The binder covers a surface of two characters: a greasy ridge, made by a short run of hydrophobic residues at the end of a helix, and beside it a patch rich in acidic side chains. The target is a plasmid stabilization system protein from Archaea, and the sequence shown may be only one of its domains. The binder is an antibody Fv, a heavy-chain and a light-chain variable domain. Every structure and every outcome described here is computed, and nothing has been measured at the bench.

Target sequence: MGRYSVLISKKADKFLSSKIDKKIKRKILDEILDLEDFPFLALSHDMAKIKGRDNYYRFRIGSVRIIFRIEKSDRKIFIEKIDLRGSAYK
Starting antibody, both chains: VH: QVQLQQSGPDVVRPGVSVKISCKGSGYILTNYAPHWVKQSHAKSLEWIGVIIRYSGSAKYNQKFKGKAAITVDKSSSTAYLELARLTSEDSAIYYCASFTKSPREWYWGQGTSVTVSS VL: DIVLTQSPATLSVTPGDSVSLSCRASQTVQDFLHWYQQKSHESPRLLIKYVLPFLSGIPSRFSGSGSGTDFTLSINSVETEDFGMYFCQQLDFNHSTFGAGTKLELK

Co-folded model of the target and the binder:
């Protein structure tokens, strides 16, 4: 198989298990599963490499920001962090 | 069968604008907005841009900024490419292309020929 | 911008021949490379999604290989339906480019 396995870190899982809206949670899960075909759909998404950190990327889904890491040799993508952006957040 | 149907050919004068439509049948545009691609008479392909999922803003090839404007009308399942201030260098075939998840394929429209003549 | 250089520009073959089409990138493209076939008077058709896995319905005689800057589309035992133009495409997060194409034609 040439597709990536998508794995969720403890930090990201803790965010998903927190008291967030069920519709937002479902949307996040649906979109991160589509990373199995990375990078095929990346151009259609709000994605970018993170400067100064090889293999790290950010992915925005509306107000949600996802940080993920790619292990090409193992064909794995790790969802490292998920947070909600607000006006006070950087 | 999923298909992208583009508007017919346009012959236009220099300096005007043209708007090309790309209508998806079925559920194609509810998955992803299409990319736009120019194919010149030399058969070279150039990516123009795409609408970013969720944000609705567009990414453009720098070469086409100020020339191209991409929009999507989700209610009619129609994407649009507008080309401004046309010159003879804009004469080409323009394609829309969109991805589906089931099956995981790219579908291309049939192309729209734009001819800019004096 | 990443420039994709395809070679040869034209490849004249007899059905049954095996051929290789080259696509070279001006910088590393991290396996973000696709191959398209375009027959006369038709829209491009995706043959190979990002180097390795083939799409359903693509004949097994087509294969992709390479990494970094050098990529190859191989056609084992060319059939008459394979004649046409072949393009490589790379994708970045903000941009995409295509090669100028290789024409596969009957000798």
């Amino acid at each position: 198989m040439g597709r990536y396995s998508v794995l969720i870190s403890k930090k990201a899982d803790k965010f998903l298990s927190s008291k967030i809206d069920k519709k937002i949670k479902r949307k996040i899960l649906d979109e991160i599963l589509d990373l199995e075909d990375f990078p095929f759909l990346a151009l259609s998404h709000d994605m970018a490499k993170i400067k100064g950190r090889d293999n790290y990327y950010r992915f925005r889904i509306g107000s949600v920001r996802i940080i993920f890491r790619i292990e090409k040799s193992d064909r794995k993508i790790f969802i490292e962090k998920i947070d909600l952006r607000g006006s006070a957040y950087k | 069968q999923v298909q992208l149907q583009q508007s017919g050919p346009d012959v236009v004068r220099p300096g005007v604008s043209v708007k090309i439509s790309c209508k998806g049948s079925g559920y194609i545009l509810t998955n992803y907005a299409p990319h736009w691609v120019k194919q010149s008479h030399a058969k070279s392909l150039e990516w123009i841009g795409v609408i970013i999922r969720y944000s609705g803003s567009a990414k453009y090839n720098q070469k086409f900024k100020g020339k191209a404007a991409i929009t999507v009308d989700k209610s009619s399942s129609t994407a649009y490419l507008e080309l401004a201030r046309l010159t003879s260098e804009d004469s080409a075939i323009y394609y829309c292309a969109s991805f589906t998840k089931s099956p995981r394929e790219w579908y291309w429209g049939q192309g729209t020929s734009v001819t800019v003549s004096s | 911008d990443i420039v994709l250089t395809q070679s040869p520009a034209t490849l004249s073959v007899t059905p049954g021949d095996s051929v290789s089409l080259s696509c070279r990138a001006s910088q590393t493209v991290q396996d973000f490379l696709h191959w398209y076939q375009q027959k006369s008077h038709e829209s491009p058709r995706l043959l190979i999604k990002y180097v390795l896995p083939f799409l359903s319905g693509i004949p097994s005689r087509f294969s992709g290989s390479g990494s970094g800057t050098d990529f190859t589309l191989s056609i084992n035992s060319v059939e008459t339906e394979d004649f046409g133009m072949y393009f490589c495409q790379q994708l970045d997060f903000n941009h995409s480019t295509f090669g100028a194409g290789t024409k596969l034609e009957l000798k």

Residues are numbered sequentially along each chain. The target's ridge runs from Phe38 to Ser44, with Leu43 meeting several heavy-chain residues and Phe40 several light-chain ones. The acidic patch includes the target's Glu31, Asp34 and Asp37, which face heavy-chain Arg53, Lys101 and Arg104 and light-chain Lys49. Light-chain Phe93 sits in a pocket lined by the target's Phe38, Ala42, Met47 and Tyr57. The starting design is the first "best design so far".

### Heavy-chain arginine 53 to proline

Compared with the best design so far, does mutating arginine 53 to proline in CDR-H2 improve predicted binding? The arginine forms a salt bridge with the target's Glu31, packs against His45, and shares a backbone-to-backbone hydrogen bond with Ser44.

No, predicted binding is on a par, and the starting design stays in place. Pro53 has no steady contact with the target, and heavy-chain Tyr54 no longer packs on Glu31, though Ala33 now meets Ser44. The rest of the interface probably makes up for the lost charge pair.

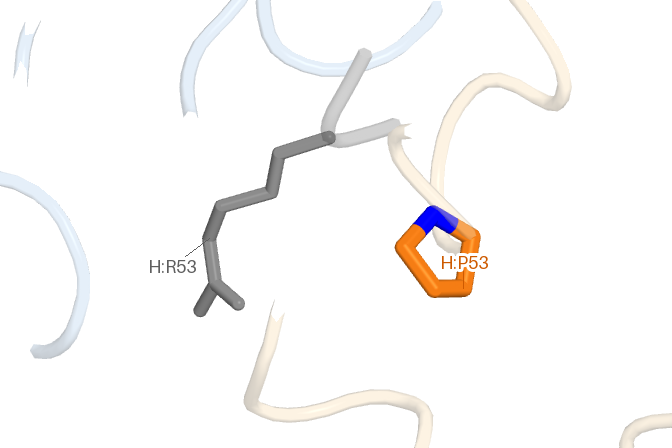
Heavy-chain arginine 53 to proline, with the old binder laid onto the new pose, the old side chain gray, the new one orange and the target blue; no target residue is close enough to be drawn. Here and below, any dashes link polar atoms that lie close in one sampled model; the discussion ignores those that don't recur across predictions.

### Light-chain glutamine 30 and aspartate 92 to tryptophan

What do two light-chain mutations, glutamine 30 to tryptophan in CDR-L1 and aspartate 92 to tryptophan in CDR-L3, do to predicted recognition of the target? Gln30 only grazes the target's Lys72, and Asp92 has a similarly marginal contact with Leu43.

Predicted recognition suffers, so neither mutation is kept. Trp30 does pack on Lys72, and nearby light-chain residues pick up contacts with the target's Arg75 and Phe40, but Trp92 stays marginal. Fitting in two large aromatics may cost more than these contacts return. The pair was tested together, so the blame can't be divided.

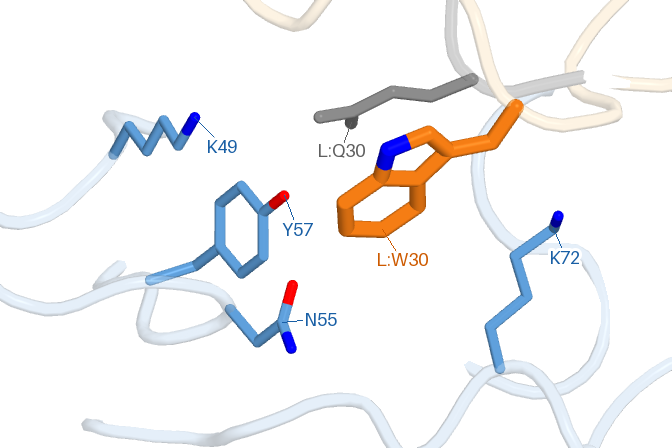
Light-chain glutamine 30 to tryptophan, with the target's Lys49, Asn55, Tyr57 and Lys72.

### Heavy-chain lysine 59 to glutamine

Does mutating lysine 59 to glutamine in CDR-H2 give the target a stronger predicted partner than the best design so far? The lysine side chain reaches the ridge and hydrogen-bonds to the backbone of the target's Leu43 and His45.

No, the variant is predicted to be a far weaker partner, and the lysine stays. The model can't place Gln59 reliably, so its contacts can't be read. Glutamine is polar too, but it is shorter and uncharged, which may leave it a poor stand-in.

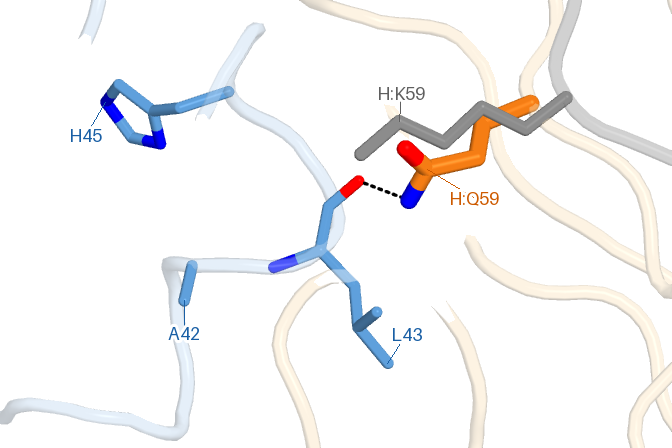
Heavy-chain lysine 59 to glutamine, with the target's Ala42, Leu43 and His45.

### Heavy-chain arginine 53 to isoleucine

Back at position 53, does isoleucine improve predicted binding over the best design so far? The arginine being replaced is the one paired with the target's Glu31 and linked to Ser44 through the backbone.

No, predicted binding declines, and the arginine remains. Ile53 makes no steady contact, although heavy-chain Ile52 now packs on Ser44 and Lys59 hydrogen-bonds to the backbone of Ala42. Proline also gave up the salt bridge and held level, so that loss alone can't be the explanation. The contacts don't show why isoleucine fares worse.

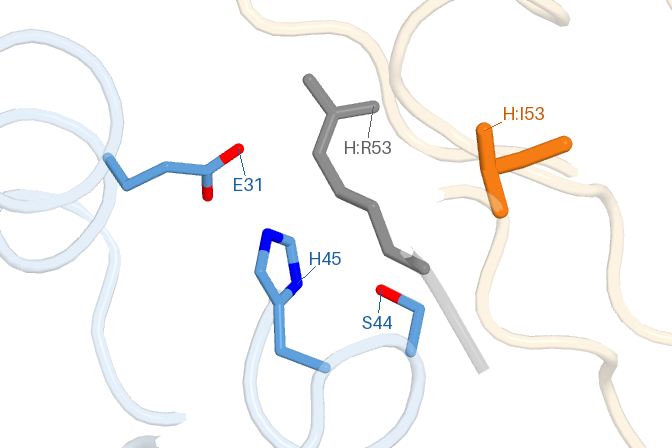
Heavy-chain arginine 53 to isoleucine, with the target's Glu31, Ser44 and His45.

### Light-chain phenylalanine 93 to aspartate and serine 96 to lysine

How do two CDR-L3 mutations, phenylalanine 93 to aspartate and serine 96 to lysine, affect predicted recognition? Phe93 fills the pocket formed by the target's Phe38, Ala42, Met47, Ala48, Lys49 and Tyr57, while Ser96 only brushes Leu43.

Predicted recognition suffers badly, and both mutations are dropped. Neither new side chain is placed with confidence. A likely reason is that a negative charge is a poor replacement for an aromatic ring in a mostly greasy pocket, though the lysine may share the blame.

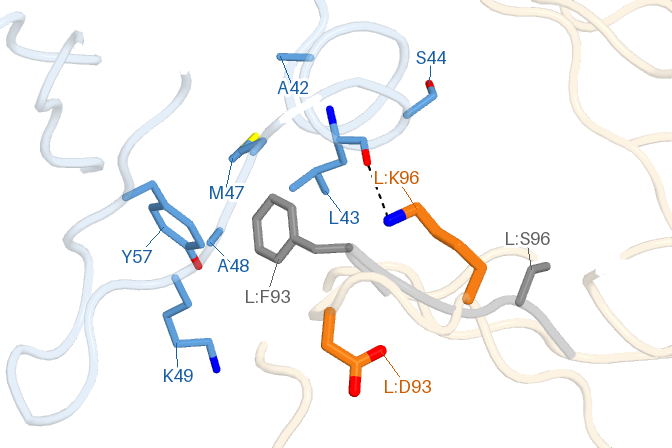
Light-chain phenylalanine 93 to aspartate and serine 96 to lysine, with target residues including Ala42, Leu43, Met47 and Tyr57.

### Light-chain leucine 91 to threonine

Is the variant with leucine 91 mutated to threonine in CDR-L3 a stronger predicted partner for the target? The leucine sits at the edge of the ridge, with only marginal contacts to the target's Phe40 and Leu43.

No, it is predicted to be an equivalent one, so the best design so far is unchanged. Thr91 packs on Leu43 but no longer touches Phe40. With so little contact to begin with, this position probably has room for a smaller, more polar side chain.

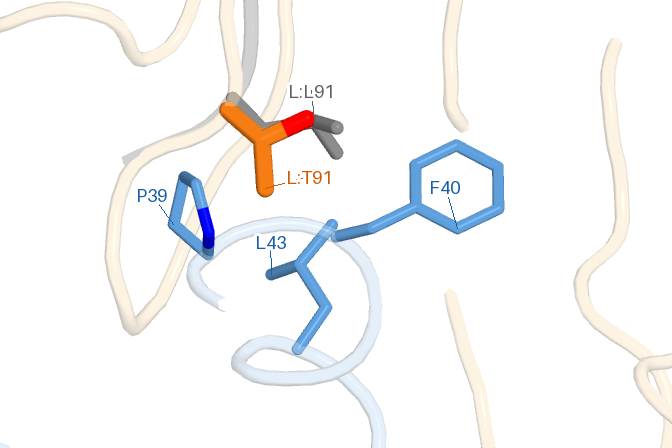
Light-chain leucine 91 to threonine, with the target's Pro39, Phe40 and Leu43.

### Heavy-chain arginine 53 to proline and tyrosine 54 to serine

Does predicted binding improve when arginine 53 to proline is joined by its neighbour, tyrosine 54 to serine? Besides the arginine's contacts, this puts at stake the tyrosine's packing on the target's Lys27, Glu31 and Ile61, and its hydrogen bond to Glu31.

No, predicted binding declines, and both original residues stay. Neither new residue has a steady contact, although heavy-chain Ala33 packs on Ser44. Since proline 53 alone held level, the decline points to the serine, at least alongside that proline. Serine is probably too small to replace the ring.

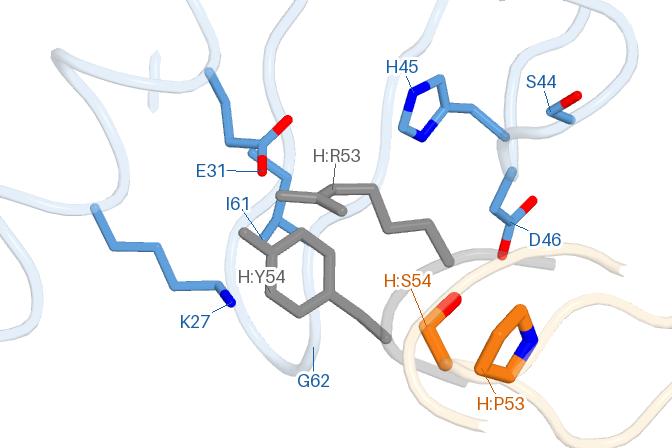
Heavy-chain arginine 53 to proline and tyrosine 54 to serine, with target residues including Lys27, Glu31, His45 and Ile61.

### Heavy-chain tyrosine 54 to phenylalanine

What happens to predicted recognition when tyrosine 54 becomes phenylalanine, which keeps the ring and removes only the hydroxyl? The tyrosine packs on the target's Lys27, Glu31 and Ile61 and hydrogen-bonds to Glu31.

Predicted recognition looks essentially the same, and the tyrosine stays. Phe54 packs on the same three residues without the hydrogen bond. Taken with the serine result, this suggests that the ring matters more here than the hydroxyl.

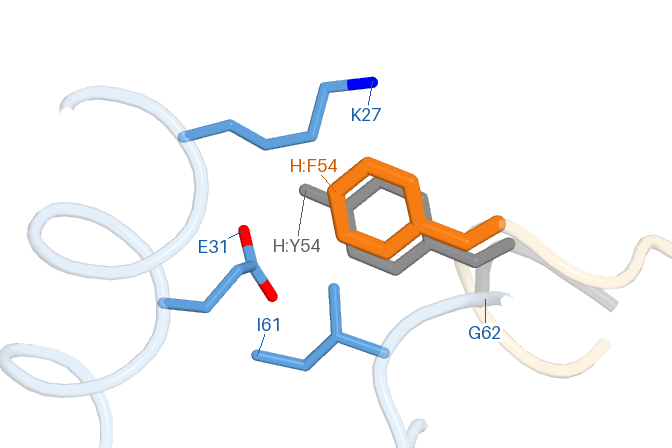
Heavy-chain tyrosine 54 to phenylalanine, with the target's Lys27, Glu31, Ile61 and Gly62.

### Heavy-chain isoleucine 52 to serine

Does mutating isoleucine 52 to serine in CDR-H2 yield a stronger predicted partner than the best design so far? The isoleucine packs on the target's His45 and Asp46, just past the end of the ridge.

No, it yields a far weaker one by prediction, and the isoleucine is retained. The model has no reliable position for Ser52. The smaller, polar side chain probably can't supply the hydrophobic bulk of isoleucine.

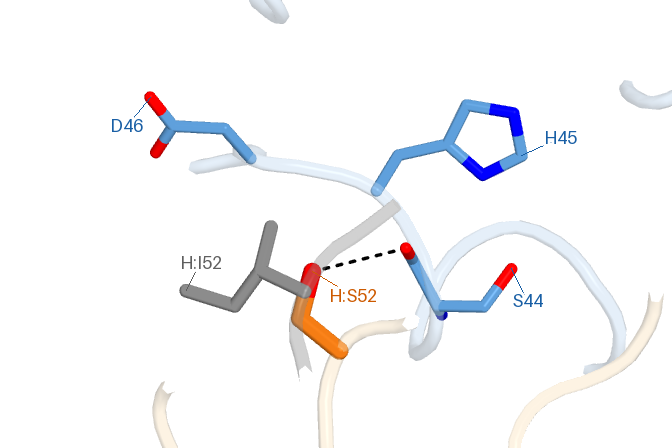
Heavy-chain isoleucine 52 to serine, with the target's Ser44, His45 and Asp46.

### Heavy-chain valine 50 to leucine

Can a slightly larger greasy residue improve predicted binding, with valine 50 mutated to leucine in CDR-H2? The valine packs on the target's Leu43, at the heart of the heavy-chain contact.

No, predicted binding declines sharply, and the valine stays. On paper the contacts look richer: Leu50 packs on both Leu43 and Ser44, and heavy-chain Arg53 adds a salt bridge with Asp34. They don't explain the drop. The added bulk may strain a close fit, but that is only a guess from size.

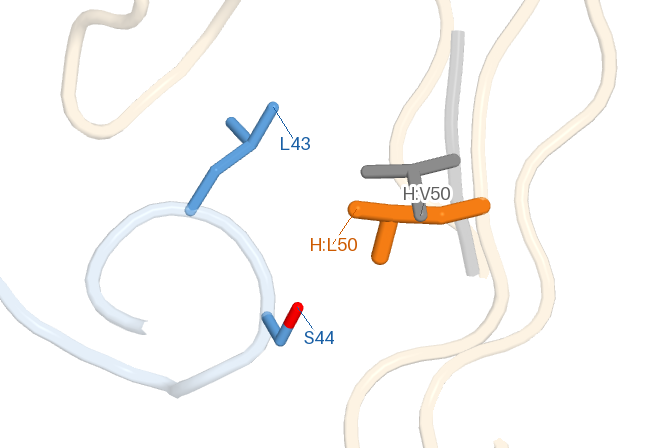
Heavy-chain valine 50 to leucine, with the target's Leu43 and Ser44.

### Light-chain proline 53 to serine and asparagine 94 to leucine

How is predicted recognition affected by proline 53 to serine in CDR-L2 together with asparagine 94 to leucine in CDR-L3? The proline has no steady contact with the target, and the asparagine is only marginally near Leu43.

Predicted recognition suffers greatly, and neither mutation is adopted. Ser53 hydrogen-bonds to the backbone of the target's Met1, while Leu94 remains marginal, near Leu43 and Met47. Elsewhere, heavy-chain Arg53 trades Glu31 for Asp34, Tyr54 loses its hydrogen bond to Glu31, and light-chain Leu46 no longer packs on Phe40. Those losses may contribute, but they don't show which mutation is responsible.

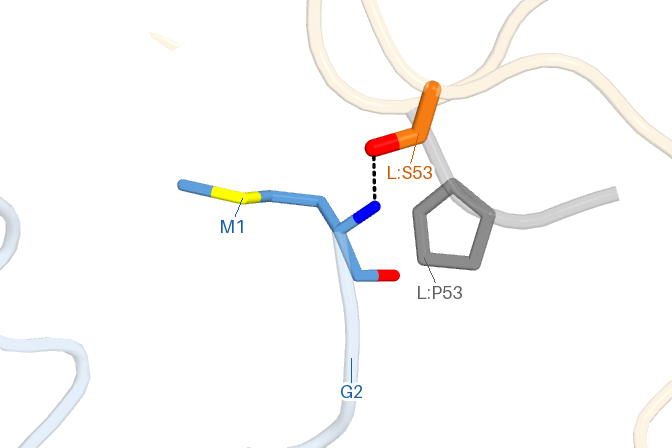
Light-chain proline 53 to serine, with the target's Met1 and Gly2.

### Light-chain phenylalanine 32 to asparagine

Does swapping phenylalanine 32 for asparagine in CDR-L1 give the target a stronger predicted partner? The phenylalanine packs on the target's Phe38 and Pro39, at the light-chain end of the ridge.

Yes, a stronger partner by prediction, and asparagine 32 is carried forward in the new best design so far. Asn32 still packs on Pro39 but gives up Phe38. Heavy-chain Lys101 now packs on Asp30 and Trp106 on Leu41, while Arg104 loses its salt bridge with Asp37. The smaller side chain may let its neighbours settle better, though this mix of gains and losses doesn't prove it.

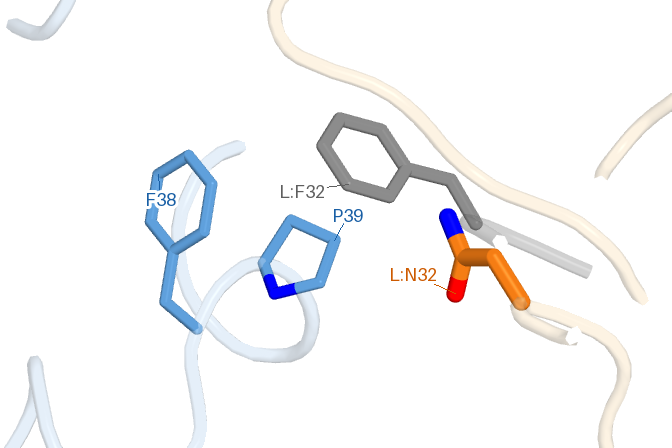
Light-chain phenylalanine 32 to asparagine, with the target's Phe38 and Pro39.

### Heavy-chain lysine 101 to histidine

With asparagine 32 in place, does mutating lysine 101 to histidine in CDR-H3 improve predicted binding? The lysine now forms salt bridges with the target's Asp30, Glu31 and Asp34, and also hydrogen-bonds to the backbone of Asp30.

No, predicted binding is on a par, and the lysine stays. His101 packs on Asp34 and hydrogen-bonds to it. Around it, heavy-chain Arg53 moves its salt bridge from Glu31 to Asp34, and Tyr54 moves its hydrogen bond from Glu31 to Asp30. With several acidic residues close together, the patch can probably be satisfied in more than one way.

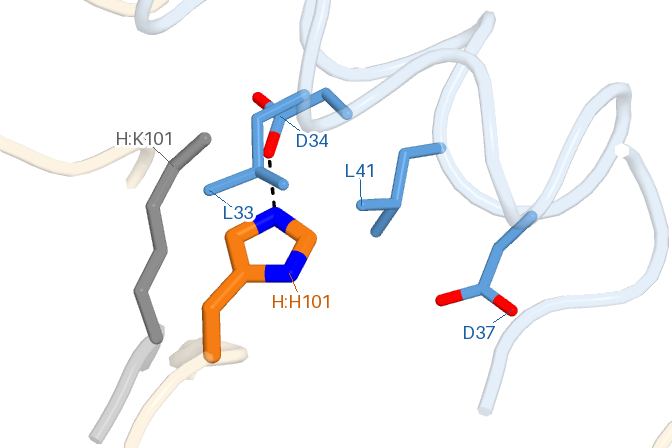
Heavy-chain lysine 101 to histidine, with the old binder laid onto the new pose and the target's Leu33, Asp34, Asp37 and Leu41.

### Heavy-chain isoleucine 52 to asparagine and light-chain phenylalanine 93 to valine

What do isoleucine 52 to asparagine in the heavy chain and phenylalanine 93 to valine in the light chain do together to predicted recognition? Ile52 packs on the target's His45 and Asp46, and Phe93 fills the pocket around Phe38, Ala42, Met47, Ala48 and Tyr57.

Predicted recognition suffers, and both original residues are kept. Asn52 holds on to Asp46 but not His45, and Val93 loses Ala48. Heavy-chain Lys59 swaps its hydrogen bonds to the backbone of Leu43 and His45 for one to Met47, and the backbone link between Arg53 and Ser44 disappears. Less hydrophobic bulk at both sites may be the cause, but the two effects can't be separated.

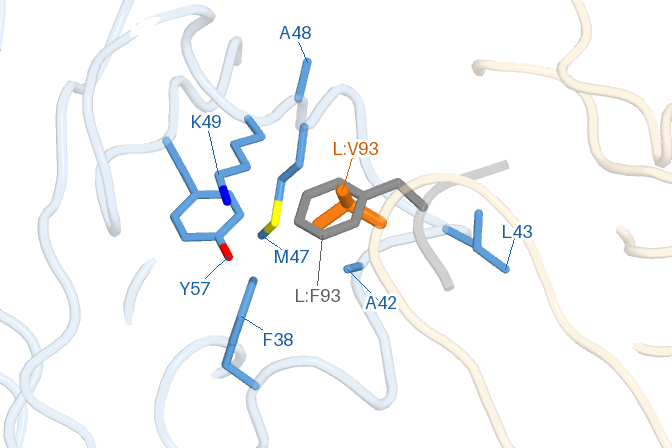
Light-chain phenylalanine 93 to valine, with target residues including Phe38, Ala42, Met47 and Tyr57.

### Heavy-chain phenylalanine 99 to tyrosine and light-chain phenylalanine 93 to isoleucine

Do phenylalanine 99 to tyrosine in CDR-H3 and phenylalanine 93 to isoleucine in CDR-L3 make a stronger predicted partner than the best design so far? Phe99 packs on the target's Leu41, and Phe93 occupies the same pocket as before.

Yes, a stronger one by prediction, and both mutations are carried forward. Tyr99 still packs on Leu41, and Ile93 keeps all five of its predecessor's pocket contacts. Heavy-chain Lys59 also packs on Leu43. Isoleucine may suit the pocket by staying greasy and fairly bulky, but the tyrosine could equally be behind the gain.

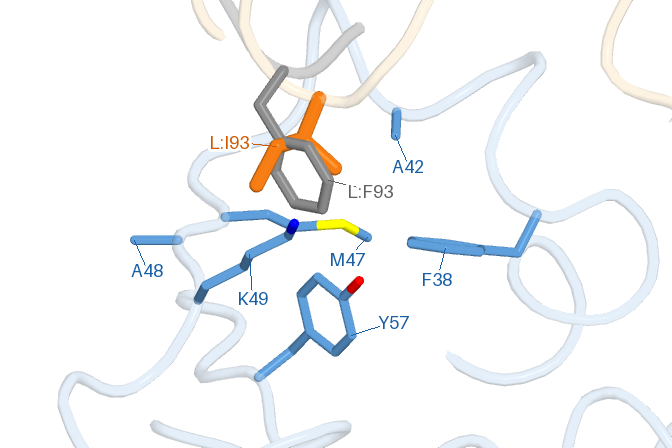
Light-chain phenylalanine 93 to isoleucine, with target residues including Phe38, Ala42, Met47 and Tyr57.

### The design that comes out on top

The overall best is this last variant. It differs from the starting antibody by light-chain asparagine 32 and isoleucine 93 and heavy-chain tyrosine 99, and it is predicted to bind better than the start.

Final antibody, both chains: VH: QVQLQQSGPDVVRPGVSVKISCKGSGYILTNYAPHWVKQSHAKSLEWIGVIIRYSGSAKYNQKFKGKAAITVDKSSSTAYLELARLTSEDSAIYYCASYTKSPREWYWGQGTSVTVSS VL: DIVLTQSPATLSVTPGDSVSLSCRASQTVQDNLHWYQQKSHESPRLLIKYVLPFLSGIPSRFSGSGSGTDFTLSINSVETEDFGMYFCQQLDINHSTFGAGTKLELK

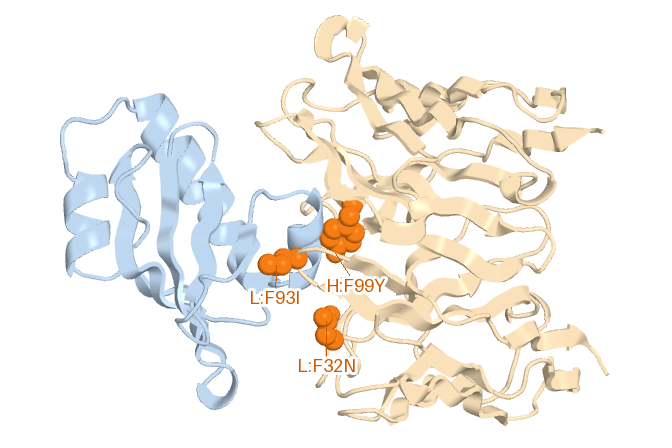
The whole final complex, target pale blue and binder pale orange, with the side chains that differ from the start shown as orange spheres.

### What this target wants from a binder

The predictions favor a binder that grips the greasy ridge with well-fitted hydrophobic side chains and meets the acidic patch with positive charge.

In the heavy chain, lysine 59 looks hardest to replace: its side chain holds the backbone at the target's Leu43 and His45, and glutamine fails badly there. Position 50 favors valine over the larger leucine. Position 52 favors isoleucine; serine is much worse, and asparagine was in a losing pair. Position 54 wants an aromatic ring, with or without the hydroxyl. Position 53 accepts arginine or proline but not isoleucine, and position 101 accepts lysine or histidine facing the acids. Tyrosine 99 belongs to a winning pair, so its own worth is unproven.

In the light chain, position 93 appears to want a sizeable hydrophobic residue. Isoleucine and phenylalanine both appear in good designs, valine is in doubt, and aspartate came with a steep loss. Position 32 prefers asparagine to phenylalanine, and position 91 tolerates leucine or threonine.

The predictions advise against putting a negative charge in the greasy pocket, adding bulk at heavy-chain position 50, or placing tryptophan at light-chain positions 30 and 92 together. They also advise against changing light-chain proline 53 and asparagine 94 as a pair, even though neither touches the target much. New contacts alone are a poor guide: several variants gained some and were still predicted to bind less well.